# Minibinder mutations against an MSBL1 response regulatory domain

A phenylalanine on one of the target's helices formed the centre of this site, with nonpolar neighbours on one side and acidic residues farther along the surface. The target was a response regulatory domain-containing protein from candidate division MSBL1, and the binder was a 75-residue minibinder. All structures and effects here came from structure prediction, and no binding was measured.

Target sequence: MEAVNLRVLLVDDEPDLLKQGEIFLKMENEELEVETTTSGEEAYQMVENEDFDAIISDYILPDMDGIEILEKLREEGDDVTFIIFTGRDSEEMEKKSLESGADKFLKKGRSPKTLYKKIVEEITASTE

Starting binder: QSLAEFAGRLFVRMNLEQFEYYLEYLRKKHGDNVEVDVLSEEELDEYRRMREVRVTTPEGPMPFRVYDYYGEEDQ

Modelled complex:
């Protein structure tokens, strides 16, 4: 029986934060296959054309927002695990994200120890 | 895609706590085969410093931008 590698898409318009995120995600689970993009439009096209186990996106992106990607996917009946991971949090953003069908809303923070563990736990719990 | 592939063009941004956490992980994984070289240092303001750091492991070098704070005594 071959190992199952979970495939995740990480979306953030800052490339150096994408590299940071990939590092910490893989620290928590080295078997994750992490793909990244700085473009919300590209992220949406990738999810439409490829099989991802989870999407981790910033709430606001310069072209197509993470919340827009989420809403379009859910309108199409796509139940892919979707985590909003943002440095700009408010009660309104969290409420909107969860009402739109996000599986989790998390604030980017200084300490990586618990945050990325929570992300990976959500991803692995969602895979069946 | 490997971390080395992403780091080939860009510095990885971290604060000091994040960098220390990752460095602890690398040392657990590679033992004494983790080399840290400070490439440059820039004072951003009275309270913040940015250092460009290269971490070298058996898997290769990776450049970082590490941001740290002096705390209140450096006001």
């Amino acid at each position: 029986m071959e190992a199952v590698n979970l495939r995740v898409l990480l979306v953030d318009d800052e490339p150096d934060l994408l590299k940071q995120g990939e590092i910490f995600l893989k620290m928590e689970n080295e078997e994750l296959e992490v793909e990244t993009t700085t473009s919300g439009e590209e992220a949406y096209q990738m999810v439409e054309n490829e099989d991802f186990d989870a999407i981790i996106s910033d709430y606001i992106l310069p072209d197509m927002d993470g919340i827009e990607i989420l809403e379009k996917l859910r309108e199409e009946g796509d139940d892919v695990t979707f985590i909003i991971f943002t440095g700009r949090d408010s009660e309104e953003m969290e409420k909107k994200s969860l009402e739109s069908g996000a599986d989790k809303f998390l604030k980017k923070g200084r300490s990586p120890k618990t945050l990325y563990k929570k992300i990976v736990e959500e991803i692995t719990a969602s895979t069946e | 895609q490997s971390l080395a592939e992403f780091a080939g063009r860009l510095f990885v941004r971290m604060n000091l706590e994040q960098f220390e956490y990752y460095l602890e992980y690398l040392r657990k994984k590679h033992g004494d085969n983790v080399e840290v070289d400070v490439l440059s240092e820039e004072e951003l303001d009275e309270y913040r410093r940015m250092r460009e750091v290269r971490v070298t492991t058996p898997e290769g070098p990776m450049p970082f931008r590490v941001y740290d704070y002096y705390g209140e005594e450096d006001q």

Each candidate was made from, and compared with, the best design so far, called the template. Mutations always refer to the binder.

## F6Y/F11L/Y21L

Binder Y21, on helix 2, lay against target F24, M27, P112 and K113; F11 grazed target D16, and F6 had no stable contact. The candidate was expected to be a weaker binder. It could not be placed reliably, perhaps because leucine covered less of that broad patch than a ring.

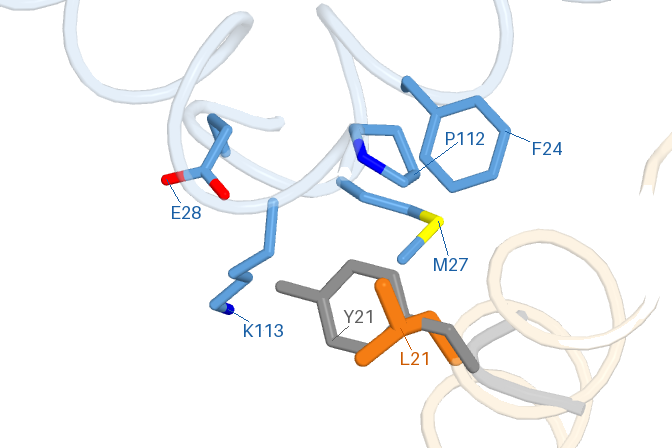
Y21L by target F24, M27, P112 and K113, with the old side chain gray, the new one orange and target residues blue. In every panel, a dashed line is a polar contact in that particular model; some don't hold up in repeat predictions, and the text doesn't count them.

## E20R/Y25H/Y70K

Binder Y25, on helix 2, touched target M27 and hydrogen-bonded to target E30, while E20 and Y70 had no lasting contacts. This candidate was expected to bind more strongly and became the template. H25 kept only the M27 contact, and R20 and K70 gained none. Contacts did not explain the improvement, though added positive charge may have suited the acidic target.

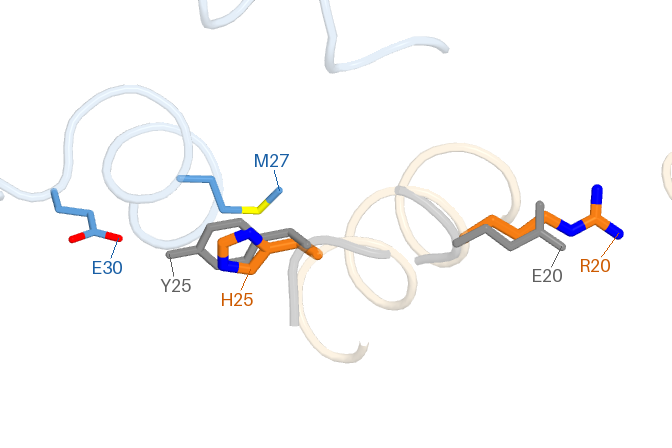
Y25H and E20R, with target M27 and E30.

## Q18K/Y21N/E72Q

Binder Q18, on helix 2, hydrogen-bonded to target Q20 and rested on target F24 and P112, which binder Y21 also covered. In a loop, E72 formed a salt bridge with target R110. A much weaker binder was expected. No dependable pose emerged; putting a charge and a small polar group against nonpolar surface was a plausible cause.

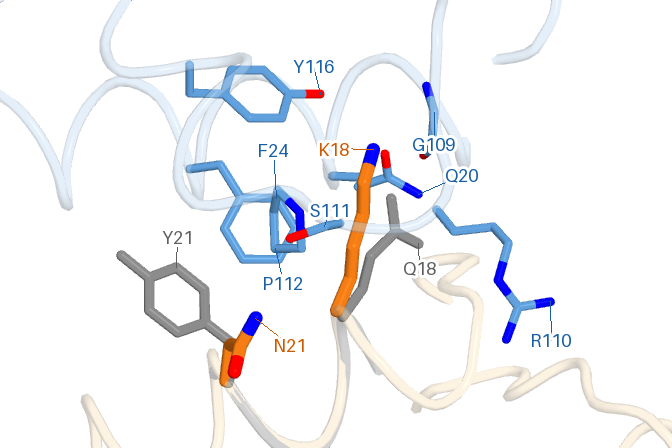
Q18K and Y21N laid onto the template's pose, near target Q20, F24 and P112.

## E17D/Y22K

On helix 2, binder E17 hydrogen-bonded to target S111, and Y22 lay across target I23, F24 and M27. The pair was expected to weaken binding greatly. The model was unsure of the placement. Aspartate may have been too short to reach the serine, and lysine a poor cover for a hydrophobic patch.

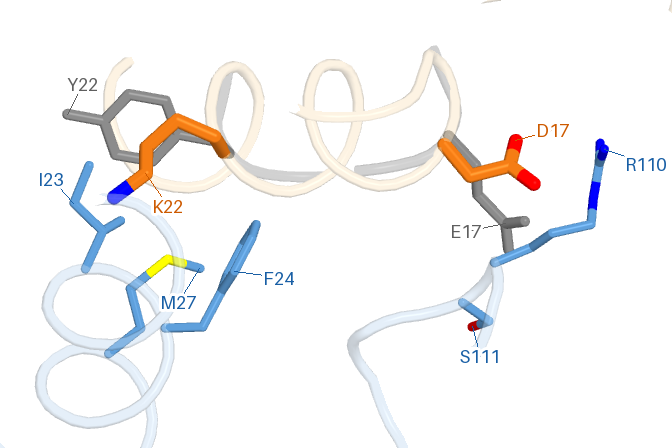
Y22K and E17D laid onto the template's pose, near target I23, F24, M27 and S111.

## Q18N/Y22V/E72Y

Binder Q18 bonded to target Q20, Y22 covered target I23, and E72 paired with target R110. The result was expected to be a weaker binder. All of those contacts vanished, although N18 and V22 still touched target F24, and binder R13 lost its salt bridge to target E14. The shorter helix side chains probably lacked reach.

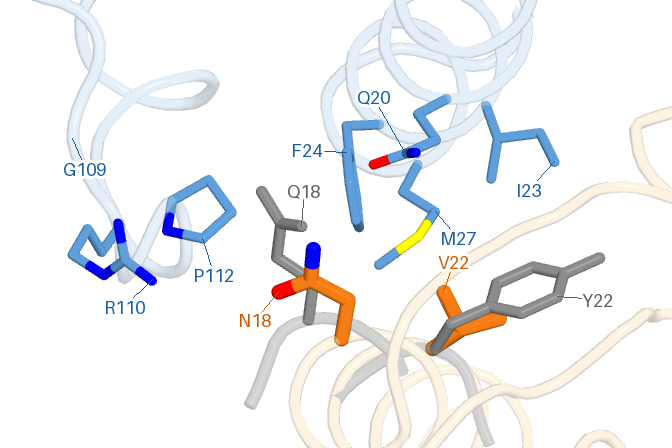
Q18N and Y22V, with target Q20, I23, F24 and M27.

## L10V/L26A

Binder L10, in a loop, sat against target P15, D16 and K19; L26, on helix 2, had no persistent contact. The candidate was expected to be a far stronger binder and took over as template. V10 kept the same partners and A26 had none, while binder M14 gained target Q20 and Y22 lost target M27. Smaller side chains may have let the binder settle differently, but neither mutation could be credited alone.

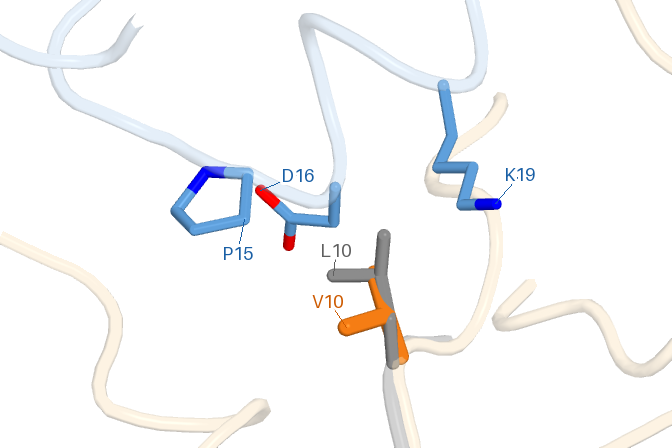
L10V beside target P15, D16 and K19.

## V10E/V12W/M14Q

Binder V10 touched target P15, D16 and K19, loop neighbour V12 met target K19, Q20 and I23, and M14 on strand 1 met target Q20 and F24. Far weaker binding was expected, and the pose was uncertain. Possible causes included an acid near target D16, tryptophan's bulk, and an amide against target F24.

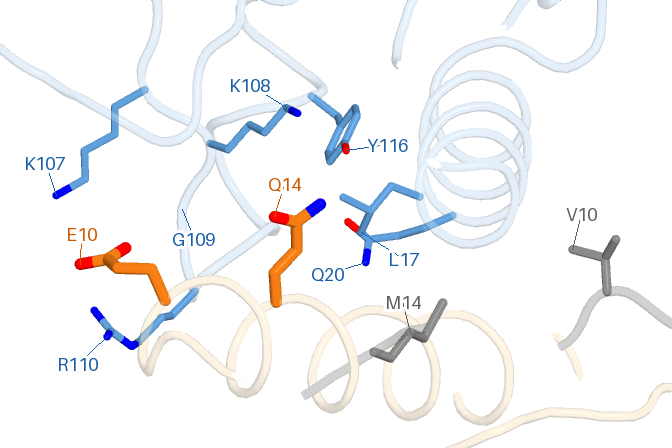
M14Q and V10E laid onto the template's pose, with target L17, Q20 and R110.

## H25Y/K70Y

These mutations restored starting residues where binder H25 touched target M27 and K70 touched nothing consistently. The candidate was expected to bind about equally well, and the template stayed. Y25 regained its hydrogen bond to target E30, but binder N15 lost one to the backbone of target R110, so the changes may have cancelled.

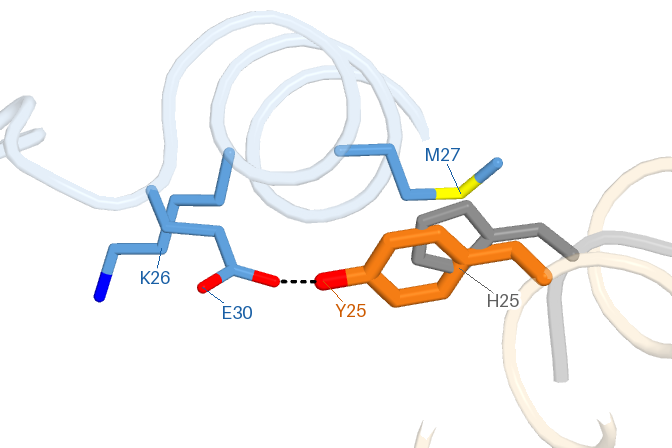
H25Y near target K26, M27 and E30.

## E17K/Y21S/K29H

Binder E17 bonded to target S111, Y21 covered the patch around target F24 and bonded to target E28, and K29 brushed target E30. This was expected to be a much weaker binder. Its position was unresolved. Serine probably left the patch bare, and lysine may have been repelled by target R110.

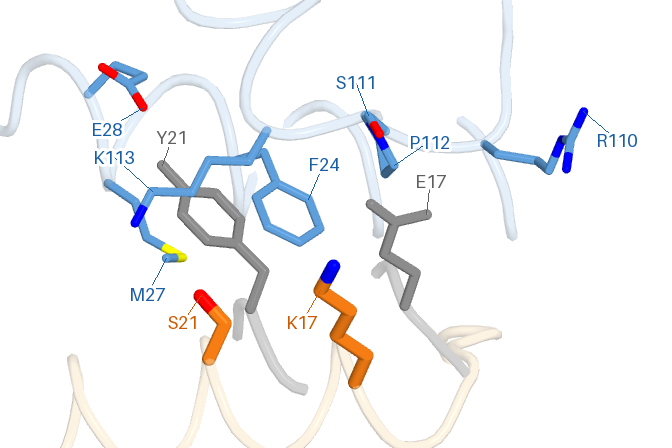
Y21S and E17K, with target F24, M27, R110 and S111.

## V12H/Q18M

Binder V12 lay against target K19, Q20 and I23, while Q18 hydrogen-bonded to target Q20 and the backbone of target G109. Binding was expected to be far weaker. No trustworthy complex resulted. Methionine lacked the amide for those bonds, and histidine may have crowded the loop.

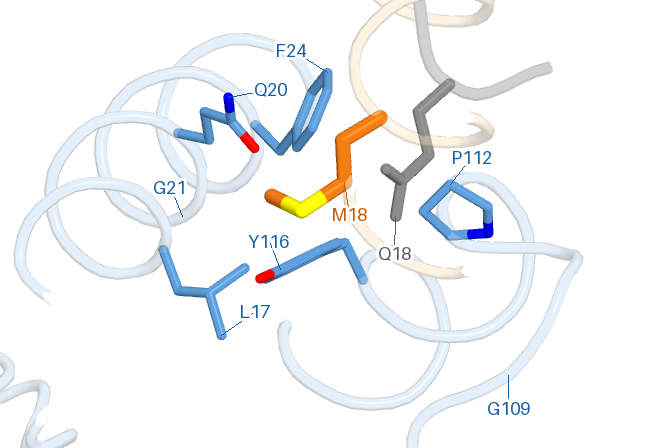
Q18M among target Q20, F24, G109 and P112.

## V12A/R13Y/Y21I

Binder R13, on strand 1, formed salt bridges with target E14 and D16, while V12 and Y21 covered target I23 and F24, respectively. The expectation was a much weaker binder. The model found no convincing placement, plausibly because both the positive charge and nonpolar coverage were reduced.

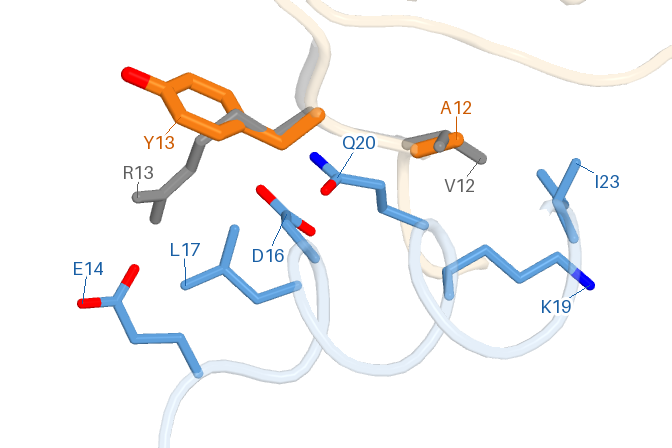
R13Y and V12A, with target E14, D16, K19 and I23.

## R13Q/Q18G/M62A

Binder R13 paired with target E14 and D16, Q18 bonded to target Q20, and M62 on strand 4 skimmed target I23. This candidate was expected to bind far more weakly. Q13 hydrogen-bonded to D16 without salt bridges, G18 only grazed target F24 and P112, and A62 lost contact. Glycine may also have destabilized helix 2.

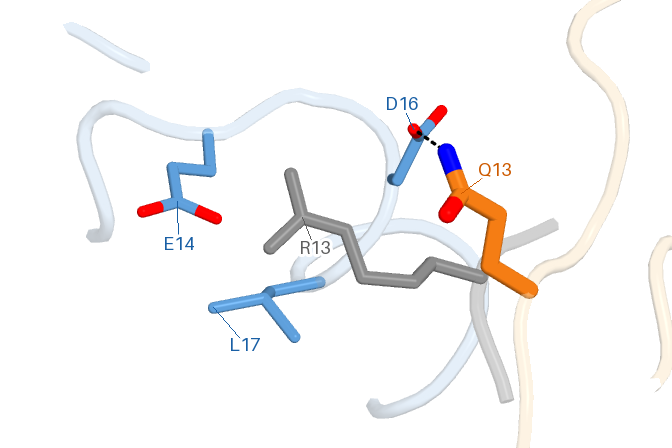
R13Q facing target E14, D16 and L17.

## Q1F/R13Q/E17L

Binder Q1 had no regular partner, R13 engaged target E14 and D16, and E17 bonded to target S111. A far weaker binder was expected. F1 stayed unengaged, Q13 made no salt bridges, and L17 touched target R110 and S111 without bonding. Binder V10 also slipped off target P15 and D16, suggesting that lost polar anchors loosened the loop.

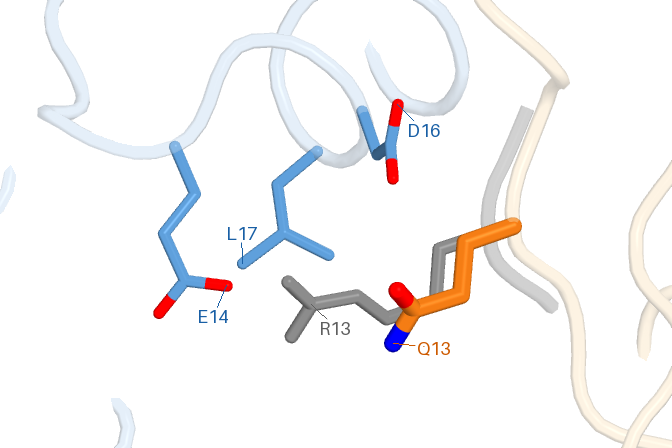
R13Q with target E14, D16 and L17.

## Q1R/F11Y/Q18F

Binder Q1 was unengaged, F11 lightly touched target D16, and Q18 bonded to target Q20 and G109. The mutations were expected to give a much weaker binder. R1 and Y11 made only glancing contacts. F18 lay against target Q20, F24 and P112 without hydrogen bonds, and binder R13 lost its backbone bond to target D16. The ring may have wedged the surfaces apart.

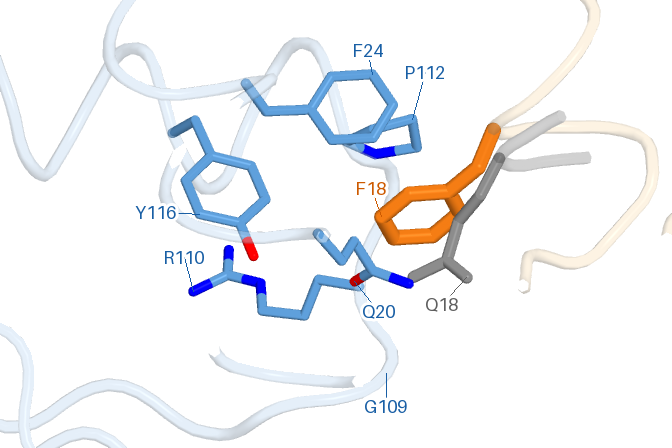
Q18F against target Q20, F24 and P112.

## R13L/Q18H/Y21V

Binder R13 held target E14 and D16, Q18 bonded to target Q20, and Y21 covered target F24. Greatly weakened binding was expected. The pose was unreliable, probably because charge pairing, amide bonding and aromatic coverage were all disturbed together.

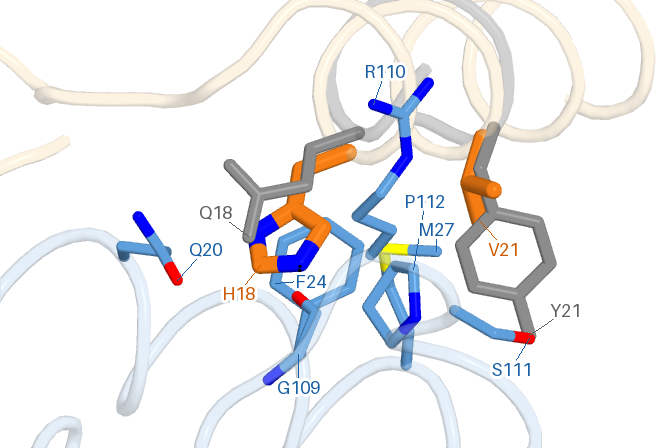
Q18H and Y21V near target Q20, F24, M27 and P112.

## Y21F/Y22S

Binder Y21 covered the patch around target F24 and bonded to target E28; Y22 rested on target I23. The candidate was expected to be a far weaker binder, and it could not be docked with confidence. Phenylalanine preserved the ring, so shrinking residue 22 to serine seemed the likelier cause.

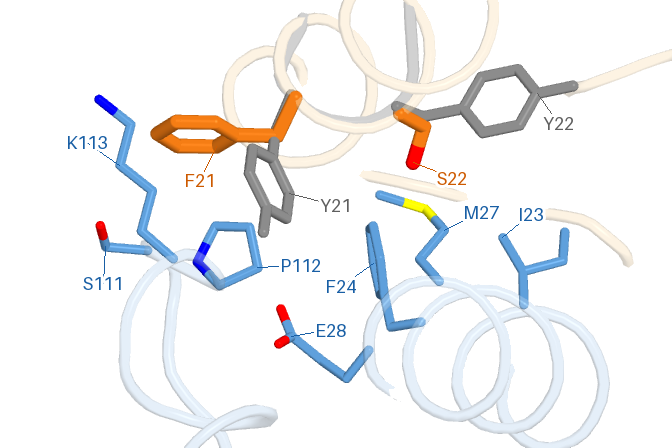
Y21F and Y22S laid onto the template's pose, with target I23, F24, M27 and E28.

## V12P/Y21F/V53I

Binder V12 touched target K19, Q20 and I23, Y21 spanned target F24 and E28, and V53 on strand 3 had no stable contact. A stronger binder was expected, and it became the template. P12 kept target K19 and I23, F21 kept target F24, M27, P112 and K113, and I53 stayed unengaged. The bond to E28 was gone and thus seemed dispensable. Proline may have stiffened the loop, but the contacts did not explain the gain.

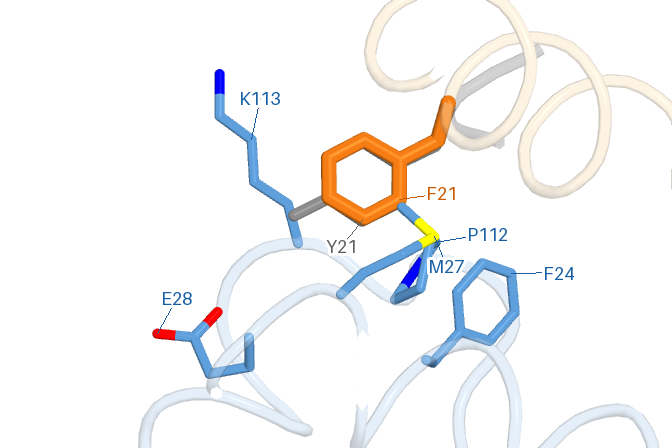
Y21F with target F24, M27, E28, P112 and K113.

## M14L/K29M

Binder M14 lay on target I23 and F24, and K29 just reached target E30. Weaker binding was expected. L14 touched target Q20 and F24 but not I23, and M29 had no lasting contact. Branched leucine may have fitted less well than flexible methionine, or the lysine's charge may have mattered.

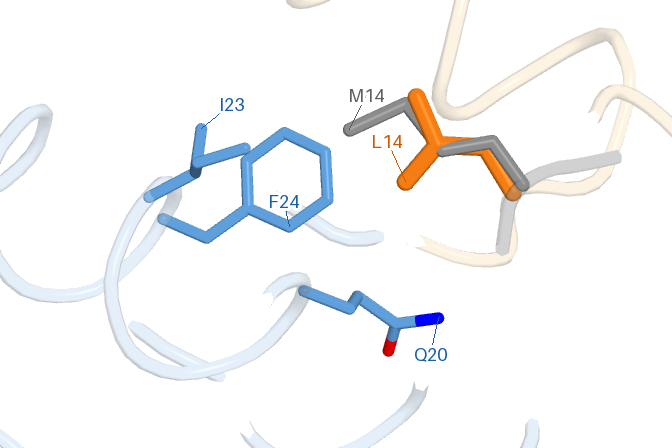
M14L beside target Q20, I23 and F24.

## The resulting design

The best design carried L10V/V12P/E20R/Y21F/Y25H/L26A/V53I/Y70K. It had a confidently modelled interface and was expected to be a far stronger binder than the start.

Final binder: QSLAEFAGRVFPRMNLEQFRFYLEHARKKHGDNVEVDVLSEEELDEYRRMREIRVTTPEGPMPFRVYDYKGEEDQ

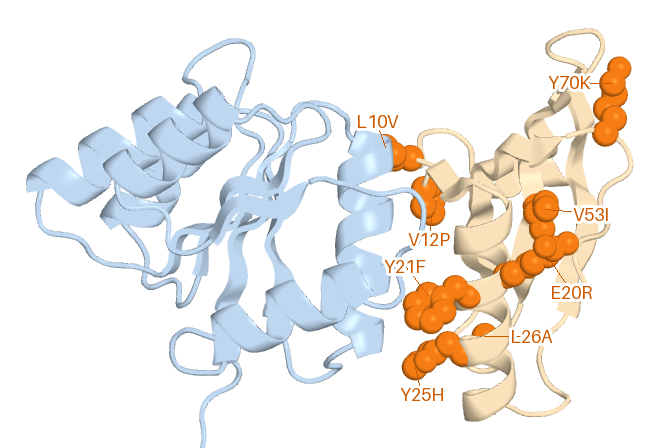
The final complex, with the target pale blue, the binder pale orange and side chains that differ from the start as orange spheres.

## What the predictions favored

The predictions favored nonpolar cover over target I23, F24, M27 and P112: an aromatic ring at binder position 21, tyrosine at 22 and methionine at 14. Around it they favored binder R13 against target E14 and D16, Q18 bonding to target Q20, and E17 and N15 bonding to target S111 and the R110 backbone. Compact valine and proline suited binder positions 10 and 12, while 25 accepted histidine or tyrosine.

Changes to avoid included removing the charge at binder position 13, replacing Q18 or E17, losing the ring at 21 or 22, and adding bulk at 12. Every candidate combined mutations, so these preferences remained inferences from patterns across candidates.